Q: The target is an archaeal serine protease, with this sequence: MNSIPHSEETVLNALDQIIRCVVNVSTVRIFKDVFYRPVPVEGMGSGVFIDPDGYILTNNHVVSGAERIKITFIDGHITEGNVLGTSAIHDIAIIKIKEKDLPVPPLG

The starting binder is a nanobody, with this sequence: QVQLVESGGGLVQAGGSLRLSCAASGFTLRFATVYWYRQAPGKEREWVAAIEMFFDDTEYADSVKGRFTISRDNAKNTVYLQMNSLKPEDTAVYYCYVKLGEDYWGQGTQVTVSA

Predicted structure:
Amino acid sequence: MNSIPHSEETVLNALDQIIRCVVNVSTVRIFKDVFYRPVPVEGMGSGVFIDPDGYILTNNHVVSGAERIKITFIDGHITEGNVLGTSAIHDIAIIKIKEKDLPVPPLG
Amino acid sequence: QVQLVESGGGLVQAGGSLRLSCAASGFTLRFATVYWYRQAPGKEREWVAAIEMFFDDTEYADSVKGRFTISRDNAKNTVYLQMNSLKPEDTAVYYCYVKLGEDYWGQGTQVTVSA
């Protein structure tokens, strides 16, 4: 009468691992209105680590045209990101950050 | 430190073929968009082709469509430009390029196509 079910512990560990792989992607971009006046617009979306060396997958529409890209980790750590690659057709972007040894989901 | 190194240029007769290489260090190309540009003497640098490495989305300038093909070898962190049916108008220095906060250009490789 002294053991916790392995299946319950396994599910909790998997959820914790997945949650740590998700980040917030925040952006500011400049649009021009019908009178060609610059208007700053903030954007926000989610991203996921895809490689321990600081690569994040997000949607292209979140980062397209952005002046600055801010990445917020689940623990509140903030870093700046740079777009490394994009595909408008698939609506994806790859962001590089300086951090390493990051958690990655088992998606391969 | 990010570095790009082109190789494979040379002298070839019209109708011939060359394969250029762009090897990267300091980051992995497998997630990048890699661009090829060229610059002929007295002309501005012009875009030739691009590959988005994650999905293998390729694009080509109209002047090279059907003749040039981008490929890659992720294990060697290298992108290739296969140039077939070469014309004298293809004579230029060819550069690979990646943007990662800053612009990163290779040193360029000379391609000369004789009539």

A: All structures and binding outcomes here are computed predictions, not measurements.

Q: Numbering each chain sequentially, is binding impaired by Phe27→Leu in the binder's CDR1?

A: Not at all; predicted binding is enhanced. Both side chains rest against the target's Leu84, on a strand, so the contacts alone don't explain the gain. Leucine may simply fit this hydrophobic neighbour more comfortably than a rigid ring does. This design becomes the parent.

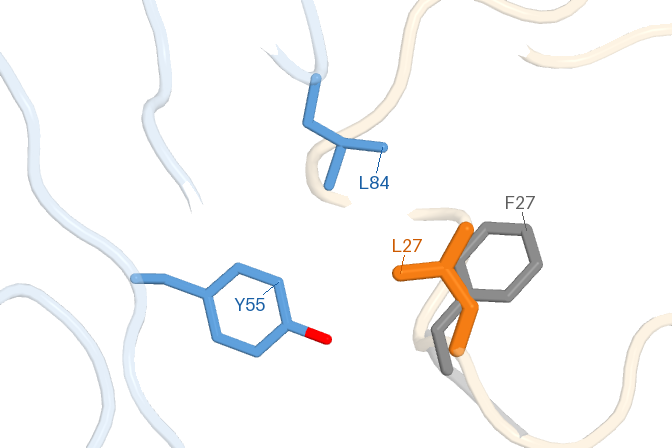
Phe27→Leu beside target Tyr55 and Leu84, with the old side chain in gray, the new one in orange and target residues in blue. The close-ups each come from a single predicted structure, whose polar contacts are dashed; the text goes by what most predictions agree on, which may be fewer bonds.

Q: Could Asp57→Ser in CDR2 weaken the interaction with the target?

A: Yes, it is predicted to weaken it. Asp57 hydrogen-bonds to the target's Ser87 and to His90 in a helix, whereas serine makes no lasting contact, probably because it is shorter and uncharged. Binder Thr28 gains a hydrogen bond to target Tyr55, and binder Phe55 meets target Ser87, but these apparently don't compensate. Asp57 stays.

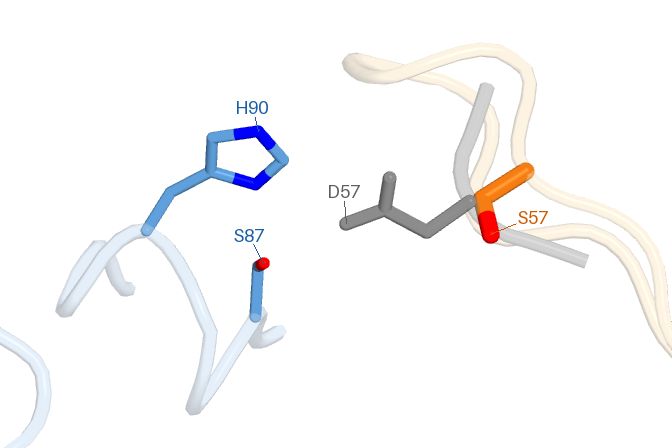
Asp57→Ser with target Ser87 and His90.

Q: How does pairing Leu27→Phe with Phe31→Tyr in CDR1 affect recognition of the target?

A: Predicted recognition looks essentially the same. Position 27 still touches target Leu84. Tyr31 keeps phenylalanine's contacts with the target's Ile50, Asp51, Tyr55 and Ile94 and adds a hydrogen bond to Asp51, while binder Leu100 loses touch with target Asn82. The new bond may offset the return to the less favored Phe27. Neither mutation is carried forward.

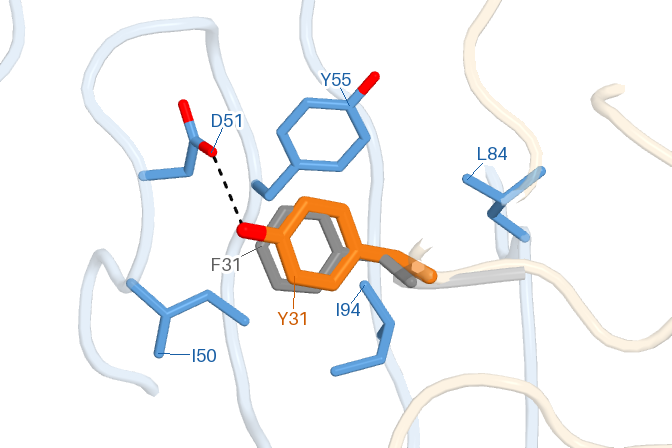
Phe31→Tyr among target Ile50, Asp51, Tyr55, Leu84 and Ile94.

Q: What outcome for binding would you anticipate from Phe55→Leu in CDR2?

A: A predicted improvement. Leucine lies against the target's His90 and Ile92, just as phenylalanine does, and the neighbouring binder Phe54 gains a contact with target Leu57. A smaller hydrophobic side chain may let the loop settle more closely. Leu55 joins Leu27 in the parent.

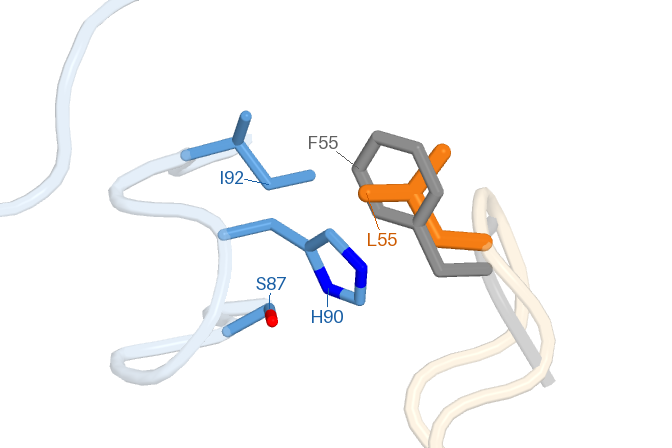
Phe55→Leu with target Ser87, His90 and Ile92.

Q: Would Phe31→Leu in CDR1 be considered an affinity-maturing change?

A: No, it severely erodes predicted affinity. In the parent, the ring sits among the target's Ile50, Asp51, Tyr55 and Ile94. With leucine, the binder is modelled in a different placement, where residue 31 meets target Val28, Pro40 and Glu42. Since tyrosine keeps the original contacts, that patch seems to need a broad aromatic ring. The parent keeps Phe31.

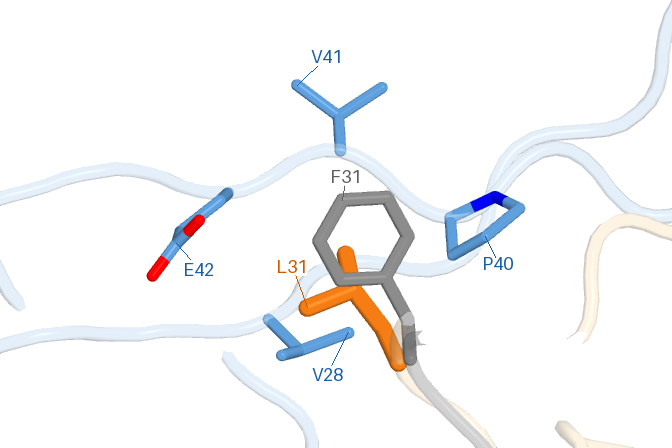
Phe31→Leu near target Val28, Pro40, Val41 and Glu42, with the parent superimposed on the new pose.

Q: Could Leu27→Tyr cost the binder some of its grip on the target?

A: Yes, the predicted grip loosens sharply. Leu27 leans on target Leu84, but with tyrosine the binder cannot be placed reliably, so there are no new contacts to read. Phenylalanine is tolerated here, which suggests that the extra hydroxyl is too polar or takes too much room. Leu27 stays.

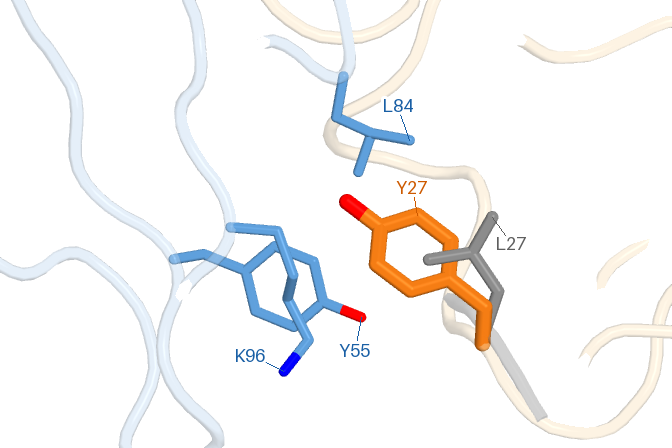
Leu27→Tyr overlaid on the parent's pose, with target Tyr55, Leu84 and Lys96.

Q: Is binding impaired by Lys99→Val together with Leu100→Asp in CDR3?

A: Yes, predicted binding is greatly impaired. In the parent, Lys99 only grazes the target's Val83 and Leu84, while Leu100 nestles against its Asn82, Leu84 and Lys96. The double mutant has no dependable bound arrangement. Putting a carboxylate against hydrophobic Leu84 is a plausible cause, even with a lysine nearby, but the two mutations can't be separated. Both are dropped.

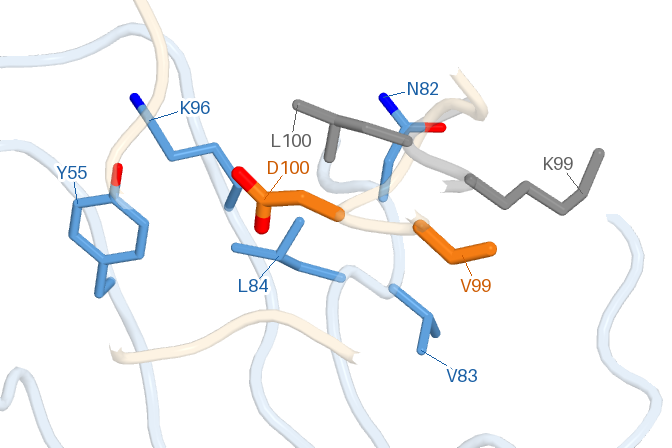
Lys99→Val and Leu100→Asp overlaid on the parent's pose, with target Tyr55, Asn82, Val83, Leu84 and Lys96.

Q: Could Thr33→Asn in CDR1, combined with Phe54→Leu in CDR2, weaken the interaction?

A: Unlikely; the pair is predicted to strengthen it. Like threonine, Asn33 forms a backbone-to-backbone hydrogen bond with target Leu84 and bonds to the backbone of target Thr86, but it also lies against Gly85 between them. Leu54 keeps only Ile94 of the target residues that Phe54 touches, giving up Ile50 and Leu57.

The surrounding contacts shift too. Binder Met53 gains target Gly85 and Thr86, and binder Glu52 trades its contact with Thr86 for a hydrogen bond to target Ser87. Binder Asp57 loses its own bond to Ser87, and binder Leu55 leaves target Ile92. A closer fit along the target strand may outweigh the losses, though neither mutation can take the credit alone. Both enter the parent.

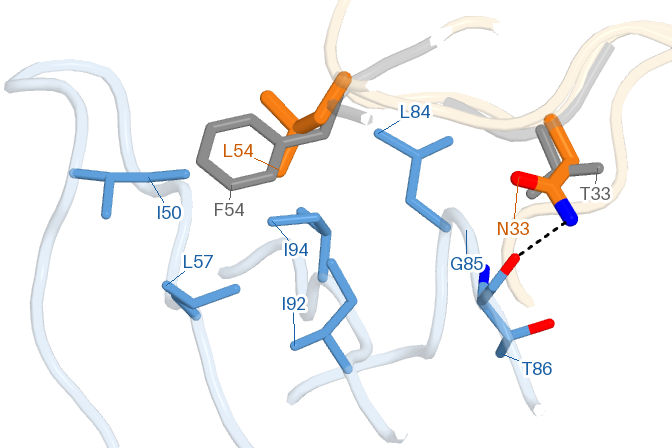
Thr33→Asn and Phe54→Leu with target Ile50, Leu57, Leu84, Gly85, Thr86, Ile92 and Ile94.

Q: What does Asn33→Lys do to how well the binder recognises the target?

A: Predicted recognition suffers badly. Asn33 fits along the target's Leu84, Gly85 and Thr86, and with lysine no convincing complex emerges. Threonine and asparagine are both short and neutral, so a long, charged side chain probably finds no room this close to the target's backbone. Asn33 is retained.

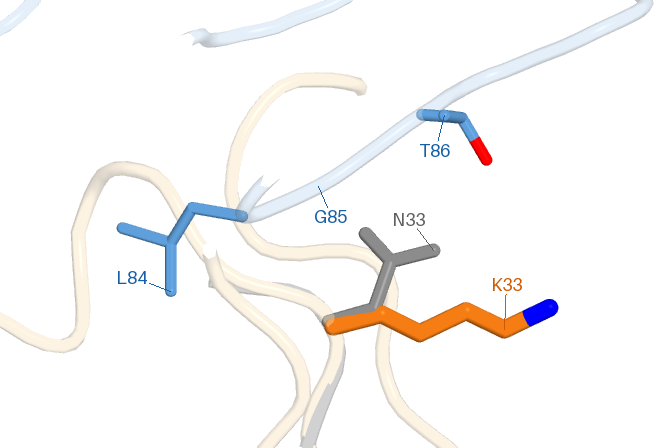
Asn33→Lys overlaid on the parent's pose, with target Leu84, Gly85 and Thr86.

Q: If the binder carried Gly101→Ala in CDR3, what would you anticipate?

A: A decline in predicted binding. Glycine only brushes the target's Asn82 and Val83, and alanine brushes just Asn82, so the contacts explain little. The loop may rely on glycine's backbone freedom to position the adjacent Leu100. The parent keeps Gly101.

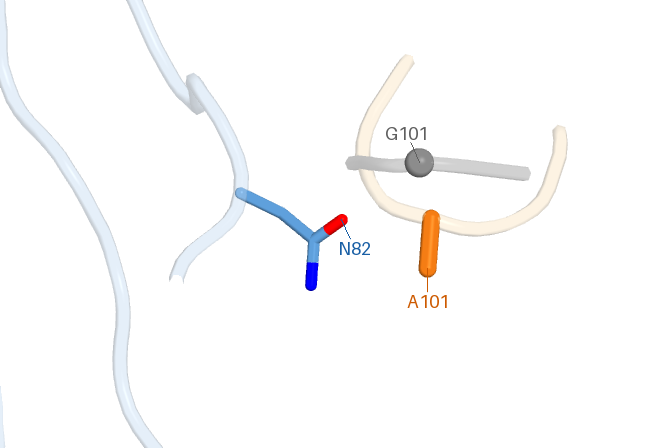
Gly101→Ala beside target Asn82.

Q: Would Leu27→Pro count as affinity maturation?

A: No, computed affinity falls steeply. In the current parent, Leu27 touches both Tyr55 and Leu84 of the target, while the proline design has no trustworthy placement. Proline has less reach and restricts the backbone, so it may both lose that packing and distort CDR1. The parent is unchanged.

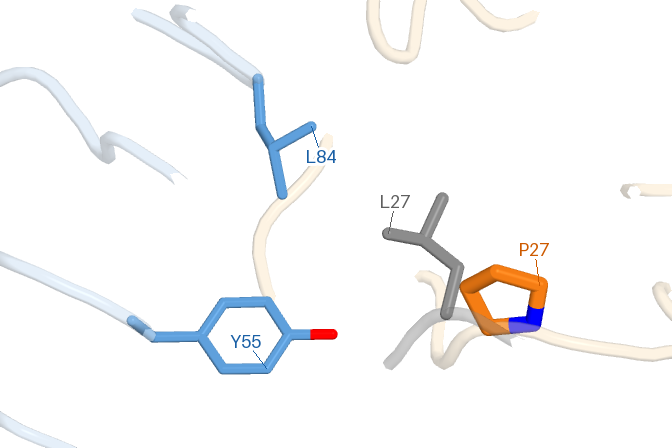
Leu27→Pro with target Tyr55 and Leu84.

Q: Could Glu52→Arg in CDR2 cost the binder some grip?

A: Yes, the modelled grip loosens. Glu52 sits against target Ser87 and hydrogen-bonds to it, whereas arginine merely skims target Thr86. The bond from binder Asp57 to target His90 also disappears. A longer, positive side chain that donates hydrogen bonds seems a poor substitute for a carboxylate that accepts them. Glu52 stays.

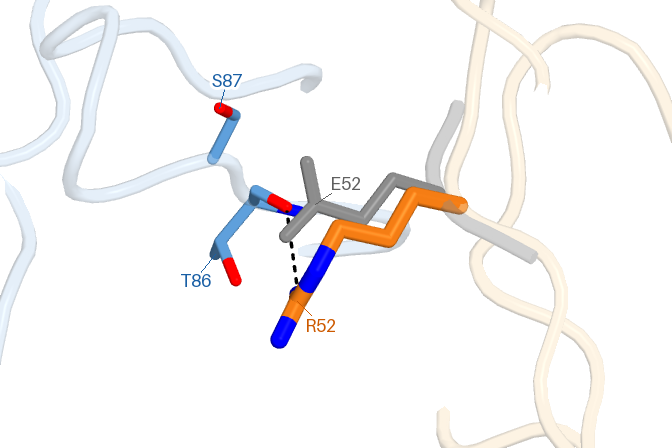
Glu52→Arg with target Thr86 and Ser87.

Q: Is binding impaired by Leu27→Thr?

A: Yes, it is predicted to be heavily impaired. Leucine spans the target's Tyr55 and Leu84, and with threonine the binder's position becomes uncertain. Being shorter and partly polar, threonine probably can't cover that hydrophobic surface. The mutation is set aside.

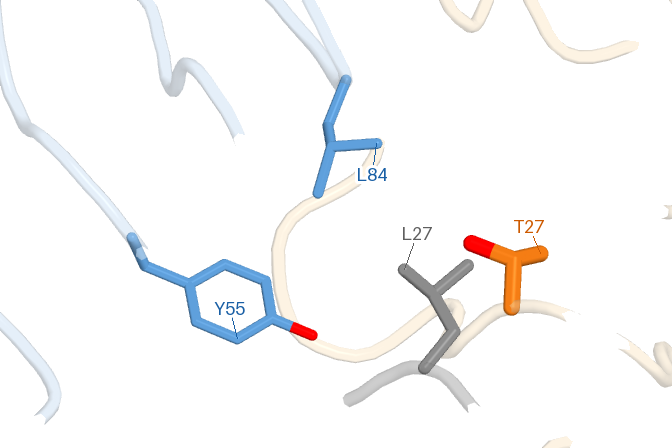
Leu27→Thr with target Tyr55 and Leu84.

Q: Could Glu52→Pro together with Leu55→Ile in CDR2 weaken the interaction?

A: Yes, a weaker interaction is expected. Pro52 lacks glutamate's hydrogen bond to target Ser87 and only just reaches Thr86. Where Leu55 rests on target His90, Ile55 makes glancing contact with it and with Ser87. Binder Asp57 again loses its bond to His90, as with Arg52, hinting that Glu52 helps organise this loop. Isoleucine's branching near the backbone could also contribute, so the cause stays open. Neither mutation is kept.

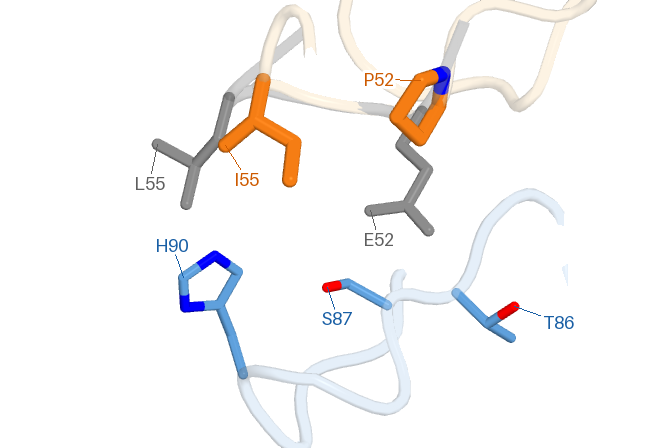
Glu52→Pro and Leu55→Ile with target Thr86, Ser87 and His90.

Q: What is the effect of Phe31→Glu on recognition of the target?

A: Predicted recognition suffers greatly. Phe31 covers the target's Ile50, Asp51, Tyr55 and Ile94, and the glutamate design finds no well-defined way to bind. It lacks the ring that phenylalanine and tyrosine share, and would presumably bring a negative charge onto a largely hydrophobic patch beside the negative Asp51. Phe31 remains.

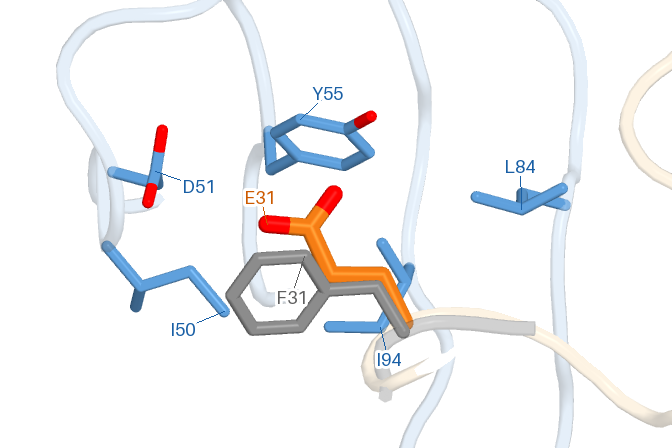
Phe31→Glu overlaid on the parent's pose, with target Ile50, Asp51, Tyr55, Leu84 and Ile94.

Q: Would Leu27→Asn be an affinity-maturing mutation?

A: No, it erodes predicted affinity by a wide margin. The parent's contacts with target Tyr55 and Leu84 give way to a complex too uncertain to interpret. Asparagine is close to leucine in size and shape, so its polarity is the likely problem. Leu27 is retained.

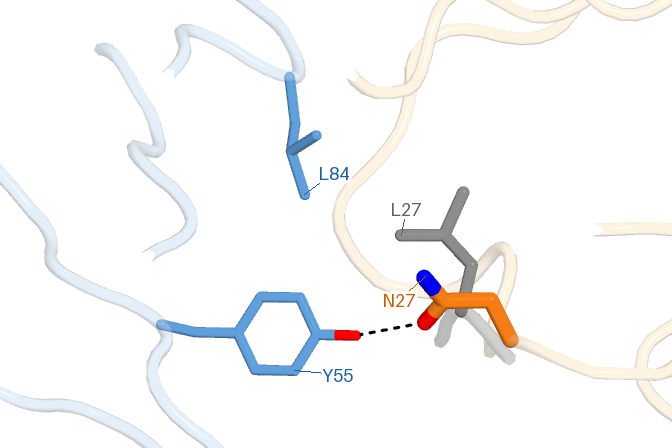
Leu27→Asn with target Tyr55 and Leu84.

Q: Could Ala32→His in CDR1 cost the binder some of its hold?

A: Yes, the predicted hold is far looser. Alanine's methyl group tucks against target Leu84, and the histidine design settles into no reliable position. Its bulkier ring probably crowds the spot where binder residue 33 pairs with the target's backbone. Ala32 stays.

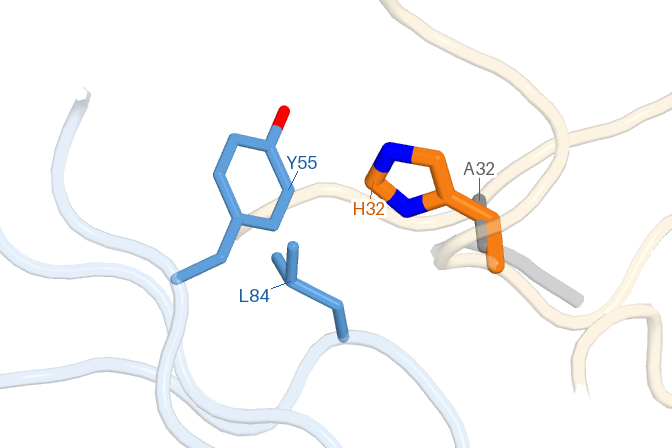
Ala32→His with target Tyr55 and Leu84.

Q: Which design comes out best overall?

A: The one carrying Phe27→Leu, Thr33→Asn, Phe54→Leu and Phe55→Leu. It is predicted to bind far better than the starting nanobody, and its interface is modelled with confidence. Its sequence is: QVQLVESGGGLVQAGGSLRLSCAASGLTLRFANVYWYRQAPGKEREWVAAIEMLLDDTEYADSVKGRFTISRDNAKNTVYLQMNSLKPEDTAVYYCYVKLGEDYWGQGTQVTVSA

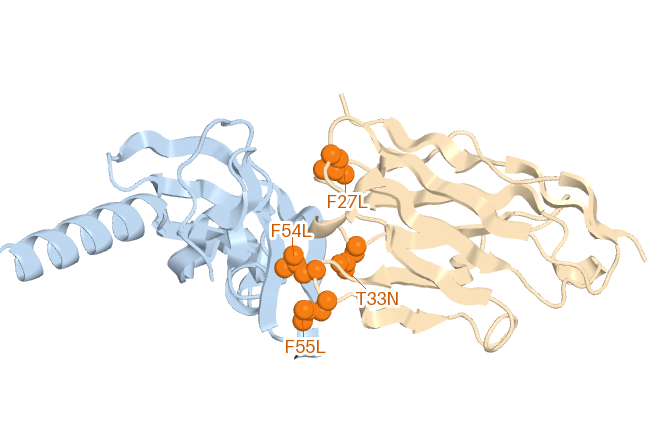
The whole final complex, with the target in pale blue, the binder in pale orange and side chains that differ from the start as orange spheres.

Q: What does this target want from a binder?

A: The predictions favor hydrophobic cover around the target's Leu84, supplied by binder Leu27, Ala32 and Leu100. Leucine does best of the residues tried at 27, and 32 appears to need a small side chain. Binder position 31 favors an aromatic ring against target Ile50, Asp51, Tyr55 and Ile94, while binder Thr28 hydrogen-bonds to that same tyrosine. A short, neutral, polar residue at binder position 33 suits the target backbone from Leu84 to Thr86.

In CDR2, they favor Glu52 and Asp57 as hydrogen-bond partners for target Ser87 and His90, with Met53, Leu54 and Leu55 supplying nonpolar packing. Leucine is preferred to phenylalanine at 55, while Leu54 is supported only in combination with Asn33.

They disfavor polar residues or proline at binder position 27, losing the ring at 31, bulk at 32, lysine at 33, removing either carboxylate at 52 or 57, and alanine in place of Gly101. Aspartate at 100 is also disfavored, at least alongside valine at 99.